Q: The target is a carboxypeptidase regulatory-like domain-containing protein from Planctomycetaceae, and the binder is a 63-residue minibinder.

Target sequence: MKTKASSFNSVYVLFFLISFSGCLGDGADPLPDLYEVTGVITLDGQPLGNAKVVFEPEAVREKARRRASSATTKADGSYRLYYNPKAAGATSGKHQVTIFKLPDDNEEPSDEQSIPAKYNEKTELTADVTEGDNTINFDLKSN

Starting design: SDEELAEYIMKLSPDDDVDGMYELKKKLIERVKDPKIRRKLERYLKLIYKYIKERAEEDKAKQ

Co-folded model of the target and the binder:
Amino acid sequence: MKTKASSFNSVYVLFFLISFSGCLGDGADPLPDLYEVTGVITLDGQPLGNAKVVFEPEAVREKARRRASSATTKADGSYRLYYNPKAAGATSGKHQVTIFKLPDDNEEPSDEQSIPAKYNEKTELTADVTEGDNTINFDLKSN
Amino acid sequence: SDEELAEYIMKLSPDDDVDGMYELKKKLIERVKDPKIRRKLERYLKLIYKYIKERAEEDKAKQ
Repeated sequence: MKTKASSFNSVYVLFFLISFSGCLGDGADPLPDLYEVTGVITLDGQPLGNAKVVFEPEAVREKARRRASSATTKADGSYRLYYNPKAAGATSGKHQVTIFKLPDDNEEPSDEQSIPAKYNEKTELTADVTEGDNTINFDLKSN
Repeated sequence: SDEELAEYIMKLSPDDDVDGMYELKKKLIERVKDPKIRRKLERYLKLIYKYIKERAEEDKAKQ
């Protein structure tokens, strides 16, 4: 089943999707160089699960389109960044980092952010992504 | 499947087009059939984009 709205919506193993526009390089969104970023986030020494972590590059905003890399931590607090659904990692350089705890369905009916604003709304967190594999941990305090 | 779609949505990282990405995620979440999963994603979207959209509005107001 194929459609042509932006020329495809077919989800097959066929990547194929289409030779829309002819040259894939022209119609494709080329990826920047991406480097693996993993780590563990804790709050007061305990794993922080189900938290959204966002790495927003600082330097590229002046020269190119800026796209963050993000992840959601597992129950053990571990995360692995994705630049988009198909590409893991982040661009190299300094990133501003924000961390939001996501509400759990079955625990507390609250949408309020439980993590201090200095880790999200007024984030003071940064990280340097280097070429190669990165392990970057965050040890947060509830204060 | 709904789980695959949810994972895809969660891996769509924010970019410079804040409103566009928000609307894209809204449309994708509407395609989730399991109401429990859809509601979870809606809460995620509301939370994360609350601050992103507010920051973008403040930047425009200071122009």

How does this design sit on the target?

A: The binder's first helix and following loop rest Y8, K11 and L12 against target P85, while binder residues 13 to 16 run along target R66 to S70. The third helix lays Y44, L47, I48 and Y51 across a patch that includes target K52, F100 and L102. All the complexes are models, and all the outcomes are predictions rather than measurements. Each mutant of the binder is built on and compared with the best design so far, called the reference.

Q: Binder S13 lies against target S69 and hydrogen-bonds to target S70 and the backbones of S70 and Y82. Following S13T, how does the binder compare with the reference?

A: It is predicted to bind worse. The model cannot place this mutant reliably, so its contacts are unknown. Threonine keeps a hydroxyl, but its extra methyl may crowd the site.

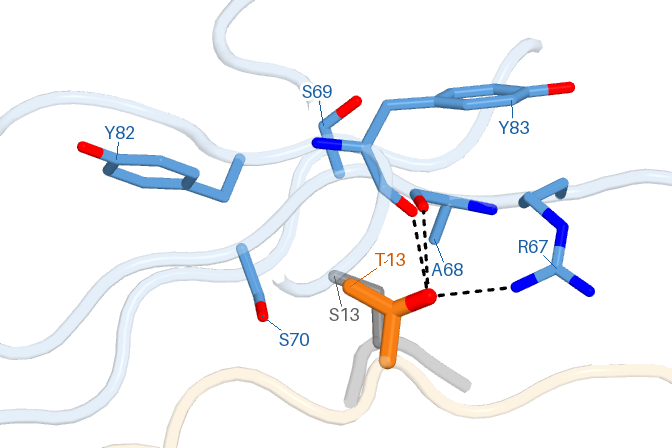
S13T is shown near target S69, S70 and Y82, with the old side chain gray, the new one orange and target residues blue. Only one of the repeated predictions is pictured each time, with dashes for its possible hydrogen bonds; a bond that most other predictions lack is treated as absent in the text.

Q: Binder D15 rests on target R67 and forms a salt bridge with it. Is the D15Y mutant better, worse or the same?

A: Worse, by prediction. No dependable pose emerges, but a neutral tyrosine cannot keep the salt bridge, which is a plausible cost.

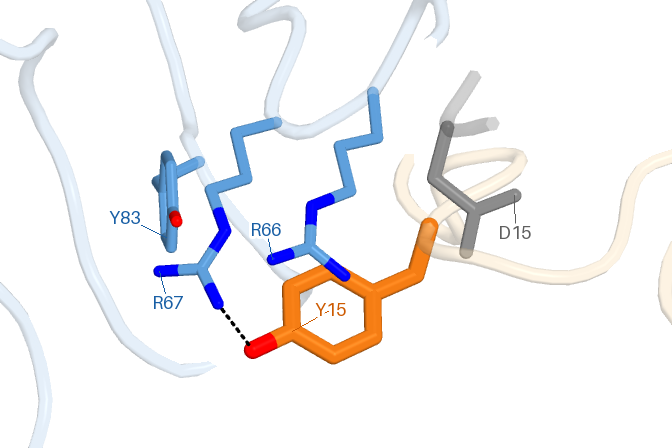
D15Y is shown with target R66, R67 and Y83.

Q: In the binder's third helix, K40 only grazes target D105, and I52 has no consistent partner. What is the expected outcome of K40R with I52M?

A: Probably improved binding, and both swaps enter the reference. R40 forms a salt bridge with target D105, M52 lies against target V54, and binder Y51 gains contact with target N120. The longer reach of both side chains may help, though neither swap can be credited alone.

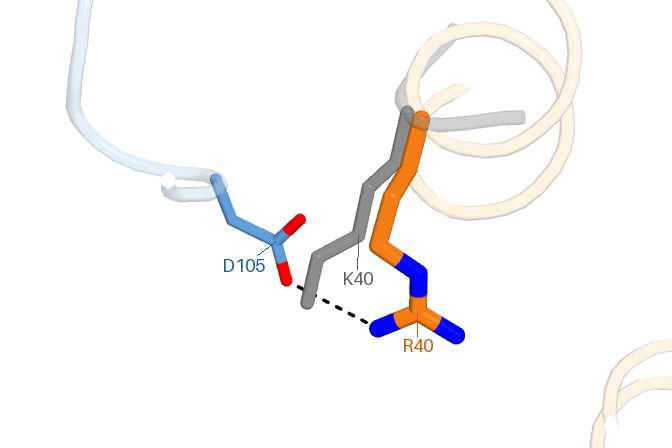
K40R is shown with target D105.

Q: Binder L12, in the loop, leans on target P85. How does binding compare after L12F?

A: It is predicted to be far worse than the reference. The aromatic ring may be too bulky beside the proline, but there is no trustworthy pose to confirm that.

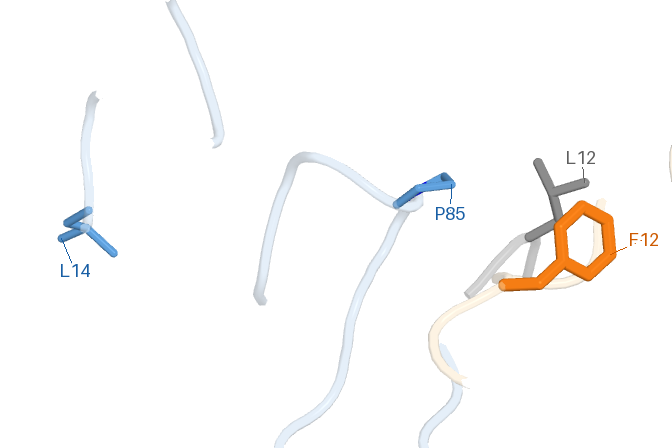
L12F is shown with target L14 and P85.

Q: In the current reference, binder S13 still meets target S69, S70 and Y82. Is S13T better, worse or the same on this background?

A: Far worse, the prediction says. T13 touches target A68 and S69 and hydrogen-bonds to the backbones of target Y82 and Y83, but the bonds to S70 are gone. Binder P14 also loses its hold on target V54 and A68, suggesting that the branched side chain displaces the loop.

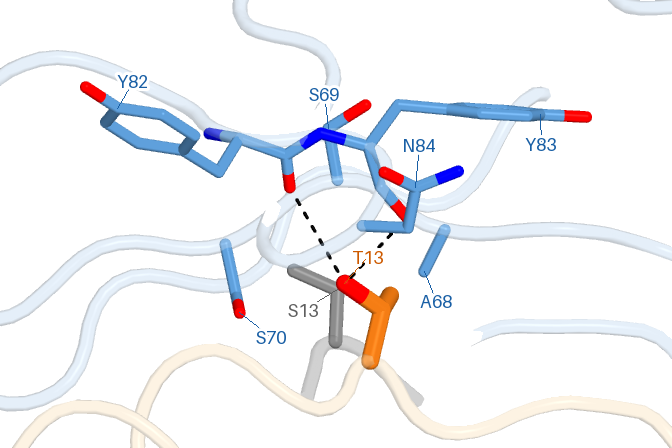
S13T is shown with target A68, S69, S70, Y82 and Y83.

Q: Binder L47 sits against target F100 and L102, while S13 bonds to target S70 and Y82. What is expected from S13D with L47F?

A: Probably much diminished binding, with no reliable placement. A charge among the target's backbone groups or a larger side chain on the helix could each interfere, and this pair does not separate them.

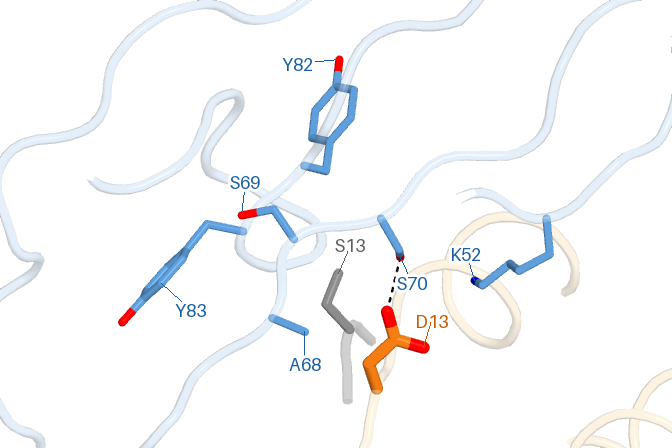
S13D is shown with target K52, S69, S70 and Y82.

Q: Binder D15 now forms salt bridges with target R65 and R67, and L28, in the second helix, touches target V11. Following D15I and L28F, how does the binder compare?

A: It is predicted to bind far worse, and its pose is uncertain. Isoleucine offers the two arginines no countercharge, although the added bulk of F28 may contribute too.

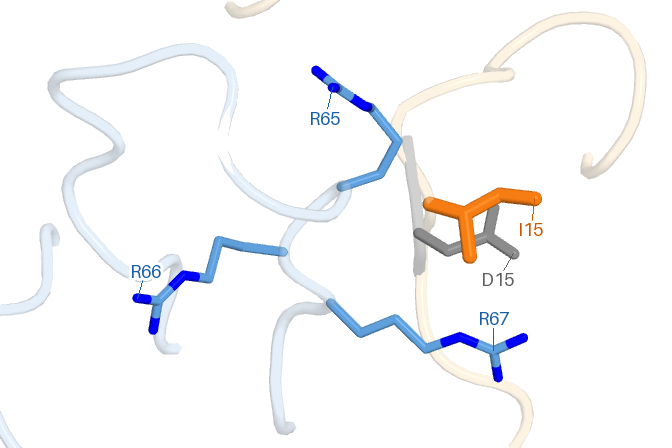
D15I is shown with target R65, R66 and R67.

Q: Binder E58 just brushes target E121, and S13 has its bonds to target S70 and Y82. Is S13A with E58I better, worse or the same?

A: Worse, as modelled. A13 still touches target S69 but makes no hydrogen bonds, and I58 remains at the fringe of target E121. Binder D16 loses a backbone bond to target R66, while binder D59 comes near the like-charged target E56. The missing hydroxyl is a reasonable suspect, though its effect is not isolated.

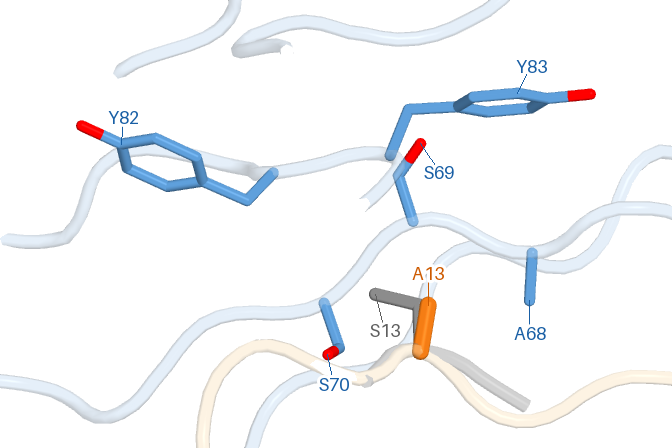
S13A is shown with target S69, S70 and Y82.

Q: Binder I48, in the third helix, lies against target K52 and F100. What is the expected outcome of I48E?

A: Probably improved binding, so this mutant becomes the reference. E48 only skims those same residues. Binder M10 gains contact with target L102 and binder R40 with target P103, while binder K25 approaches the similarly positive target K52. An acid may suit the neighborhood of these lysines, but the direct contacts do not clearly explain the gain.

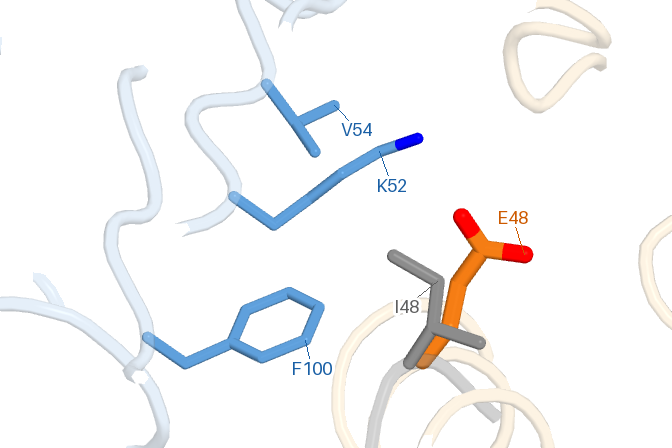
I48E is shown with target K52, V54 and F100.

Q: With binder E48 lightly touching target K52 and F100, and S13 bonded to target R67, S70 and Y82, how does S13A with E48H compare?

A: It is predicted to bind far worse than the reference, and the model settles on no clear pose. Losing the loop's hydroxyl and the helix's negative charge may weaken two parts of the interface at once.

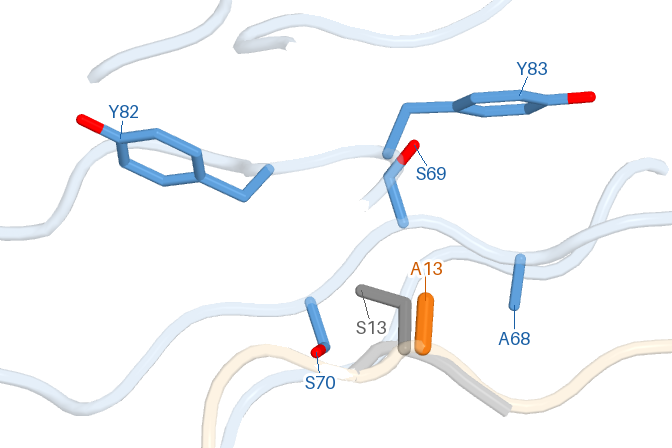
S13A is shown with target A68, S69, S70 and Y82.

Q: Binder A56, late in the third helix, makes no lasting contact with the target. Is A56I better, worse or the same?

A: Worse, according to the prediction. I56 scarcely reaches target E56, and binder K25 is no longer close to target K52. These small changes do not account for the decline.

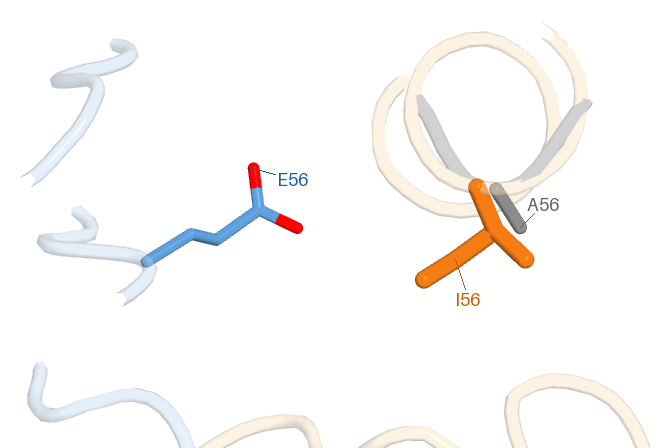
Binder swap A56I is shown with target E56.

Q: What is expected from S13E, which replaces the serine nestled against target R67, S69, S70 and Y82?

A: Probably greatly diminished binding. E13 forms a salt bridge with target K52 and still hydrogen-bonds to target S70, but the bonds to the target backbone disappear. Binder P14 also loses target V54 and A68. The longer side chain seems to gain its charge partner at the expense of the loop's fit.

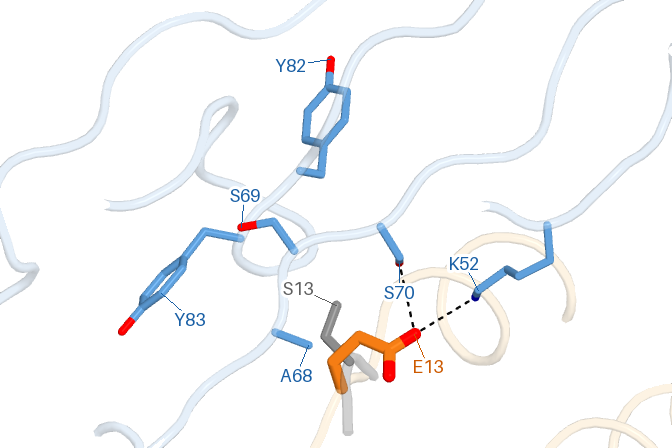
S13E is shown with target K52, A68, S70 and Y82.

Q: Following S13D alone, in that same site beside target S70 and Y82, how does the binder compare?

A: It is predicted to bind far worse, with no credible pose. This swap is therefore damaging even without L47F. A likely reason is that charged aspartate cannot donate a hydrogen bond as the serine hydroxyl can.

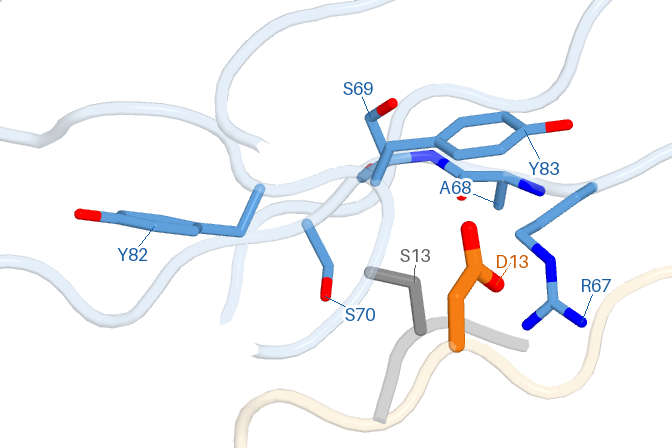
S13D is shown with the mutant laid onto the reference's pose, near target R67, S69, S70 and Y82.

Q: Binder Y51 spreads from the third helix over target T98, F100, N120 and E121. Is Y51A better, worse or the same?

A: Far worse, by prediction. Of those partners, A51 keeps only F100. Binder E48 settles against that residue too, but binder M10 leaves target L102, and binder R43 and R55 lose bonds to the backbones of target D104 and N120. The broad ring probably helps seat the whole helix.

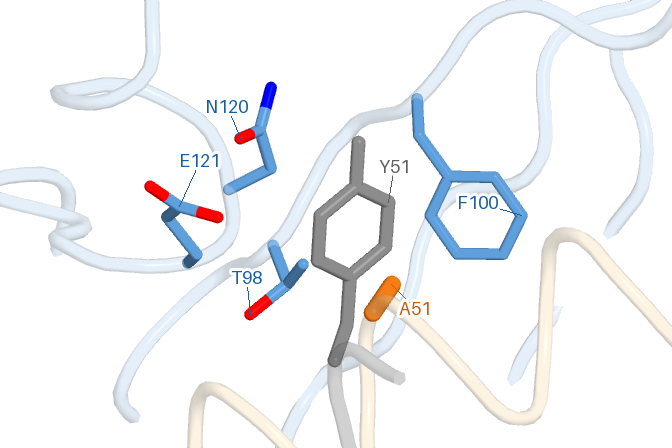
Y51A is shown with target T98, F100, N120 and E121.

Q: Binder Y8, in the first helix, rests on target P85. What is the expected outcome of Y8Q?

A: Probably diminished binding. Q8 hardly meets the proline, binder R40 loses contact with target D104, and binder R55 loses its bond to target N120. Aromatic rings often stack well on proline, and glutamine likely makes a poorer cover.

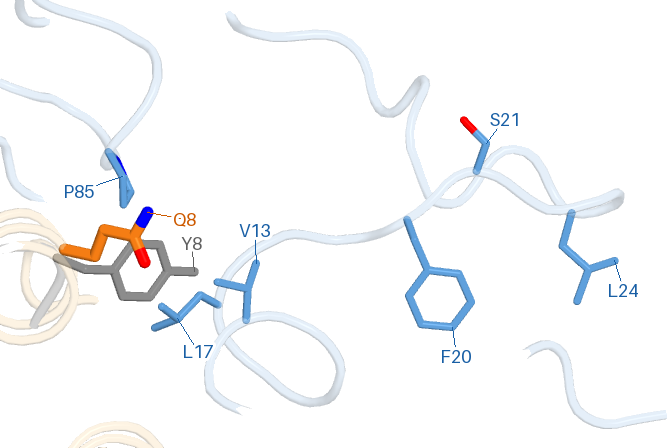
Y8Q is shown with target L17, F20, L24 and P85.

Q: Binder D59, toward the end of the third helix, has a salt bridge with target R66. Following D59R, how does the binder compare?

A: It is predicted to bind better, and the swap joins the reference. R59 forms a salt bridge with target E56 and lies against target R66 despite their shared charge. Binder Y44 switches from resting on target K52 to hydrogen-bonding with it. The new pairings apparently outweigh the lost bridge and the repulsion.

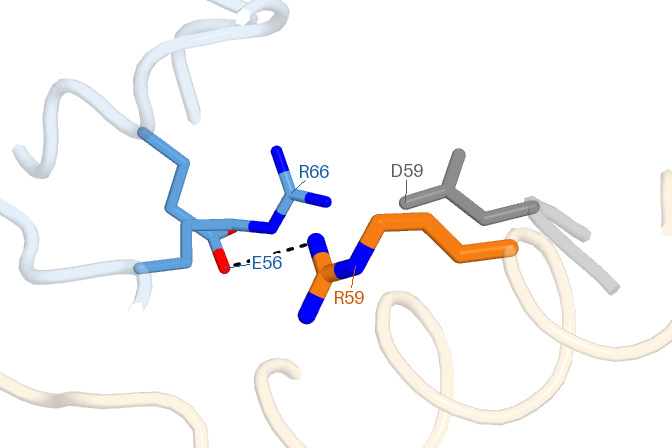
D59R is shown with target E56 and R66.

Q: Binder E48 now has a salt bridge with target K52, and S13 retains target R67, S69, S70 and Y82. Is S13P with E48D better, worse or the same?

A: Far worse in the model, and the binder shifts position. P13 touches target N84 instead, and D48 merely grazes target F100. Binder D15 also loses its salt bridge to target R67. Proline lacks both a hydroxyl and a backbone NH, and aspartate may be too short to reach target K52, so either swap could be responsible.

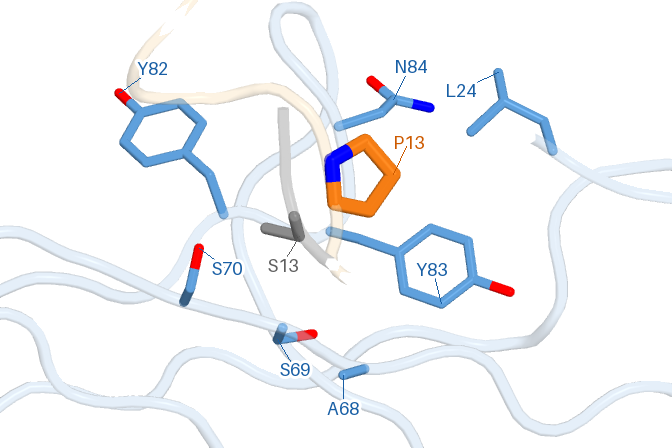
S13P is shown with target S69, S70, Y82 and N84.

Q: Binder D15 lies against target R65 and R67, with salt bridges to both. What is expected from D15Y on this reference?

A: Probably diminished binding. Y15 still touches both arginines but forms no salt bridges. Binder Y44 gains target P103, while binder M10 loses target L102 and binder R40 loses target P103 and D104. Contact alone seems unable to replace the negative charge.

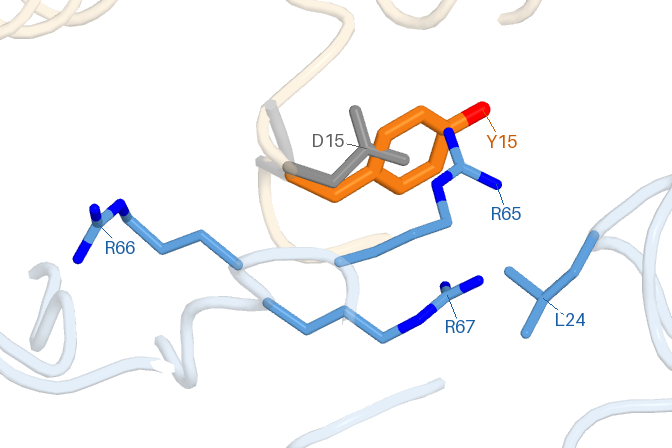
D15Y is shown with target R65, R66 and R67.

Q: Which design comes out best overall?

A: The one carrying K40R, I48E, I52M and D59R. It is predicted to bind far better than the start, and its interface is modelled with confidence.

Its sequence: SDEELAEYIMKLSPDDDVDGMYELKKKLIERVKDPKIRRRLERYLKLEYKYMKERAEERKAKQ

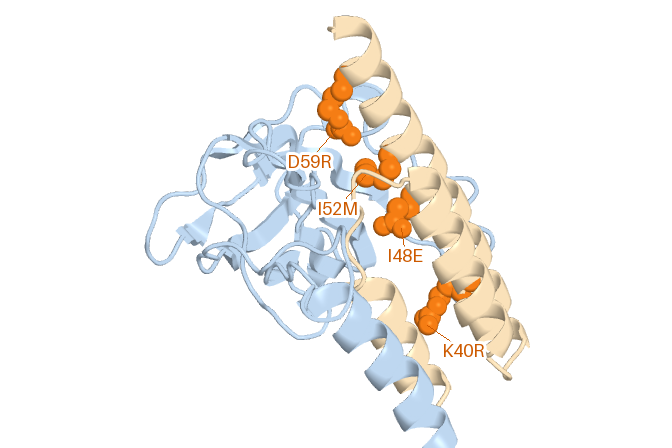
The whole final complex is shown with the target pale blue, the binder pale orange and the side chains that differ from the start as orange spheres.

Q: What does this target want from a binder?

A: The predictions favor a closely fitted loop along target R65 to S70. Binder position 13 does best with serine, probably because it is small and can donate a hydrogen bond. Position 15 favors an acid facing target R65 and R67, with binder P14 and D16 making backbone bonds on either side. Against target P85, the models prefer tyrosine to glutamine at binder position 8, and leucine to phenylalanine at 12.

On the binder's third helix, they favor a broad aromatic side chain at 51, covering target T98, F100, N120 and E121. Around it they favor complementary charges: E48 near target K52, R59 near target E56, and R40 near target D105, the last assessed only together with the flexible, nonpolar M52.

They argue against branching, charge or loss of the hydroxyl at binder position 13, neutral replacements at 15, a small side chain at 51 and isoleucine at 56. Even a new salt bridge is unlikely to pay off if it costs the loop its bonds to the target backbone.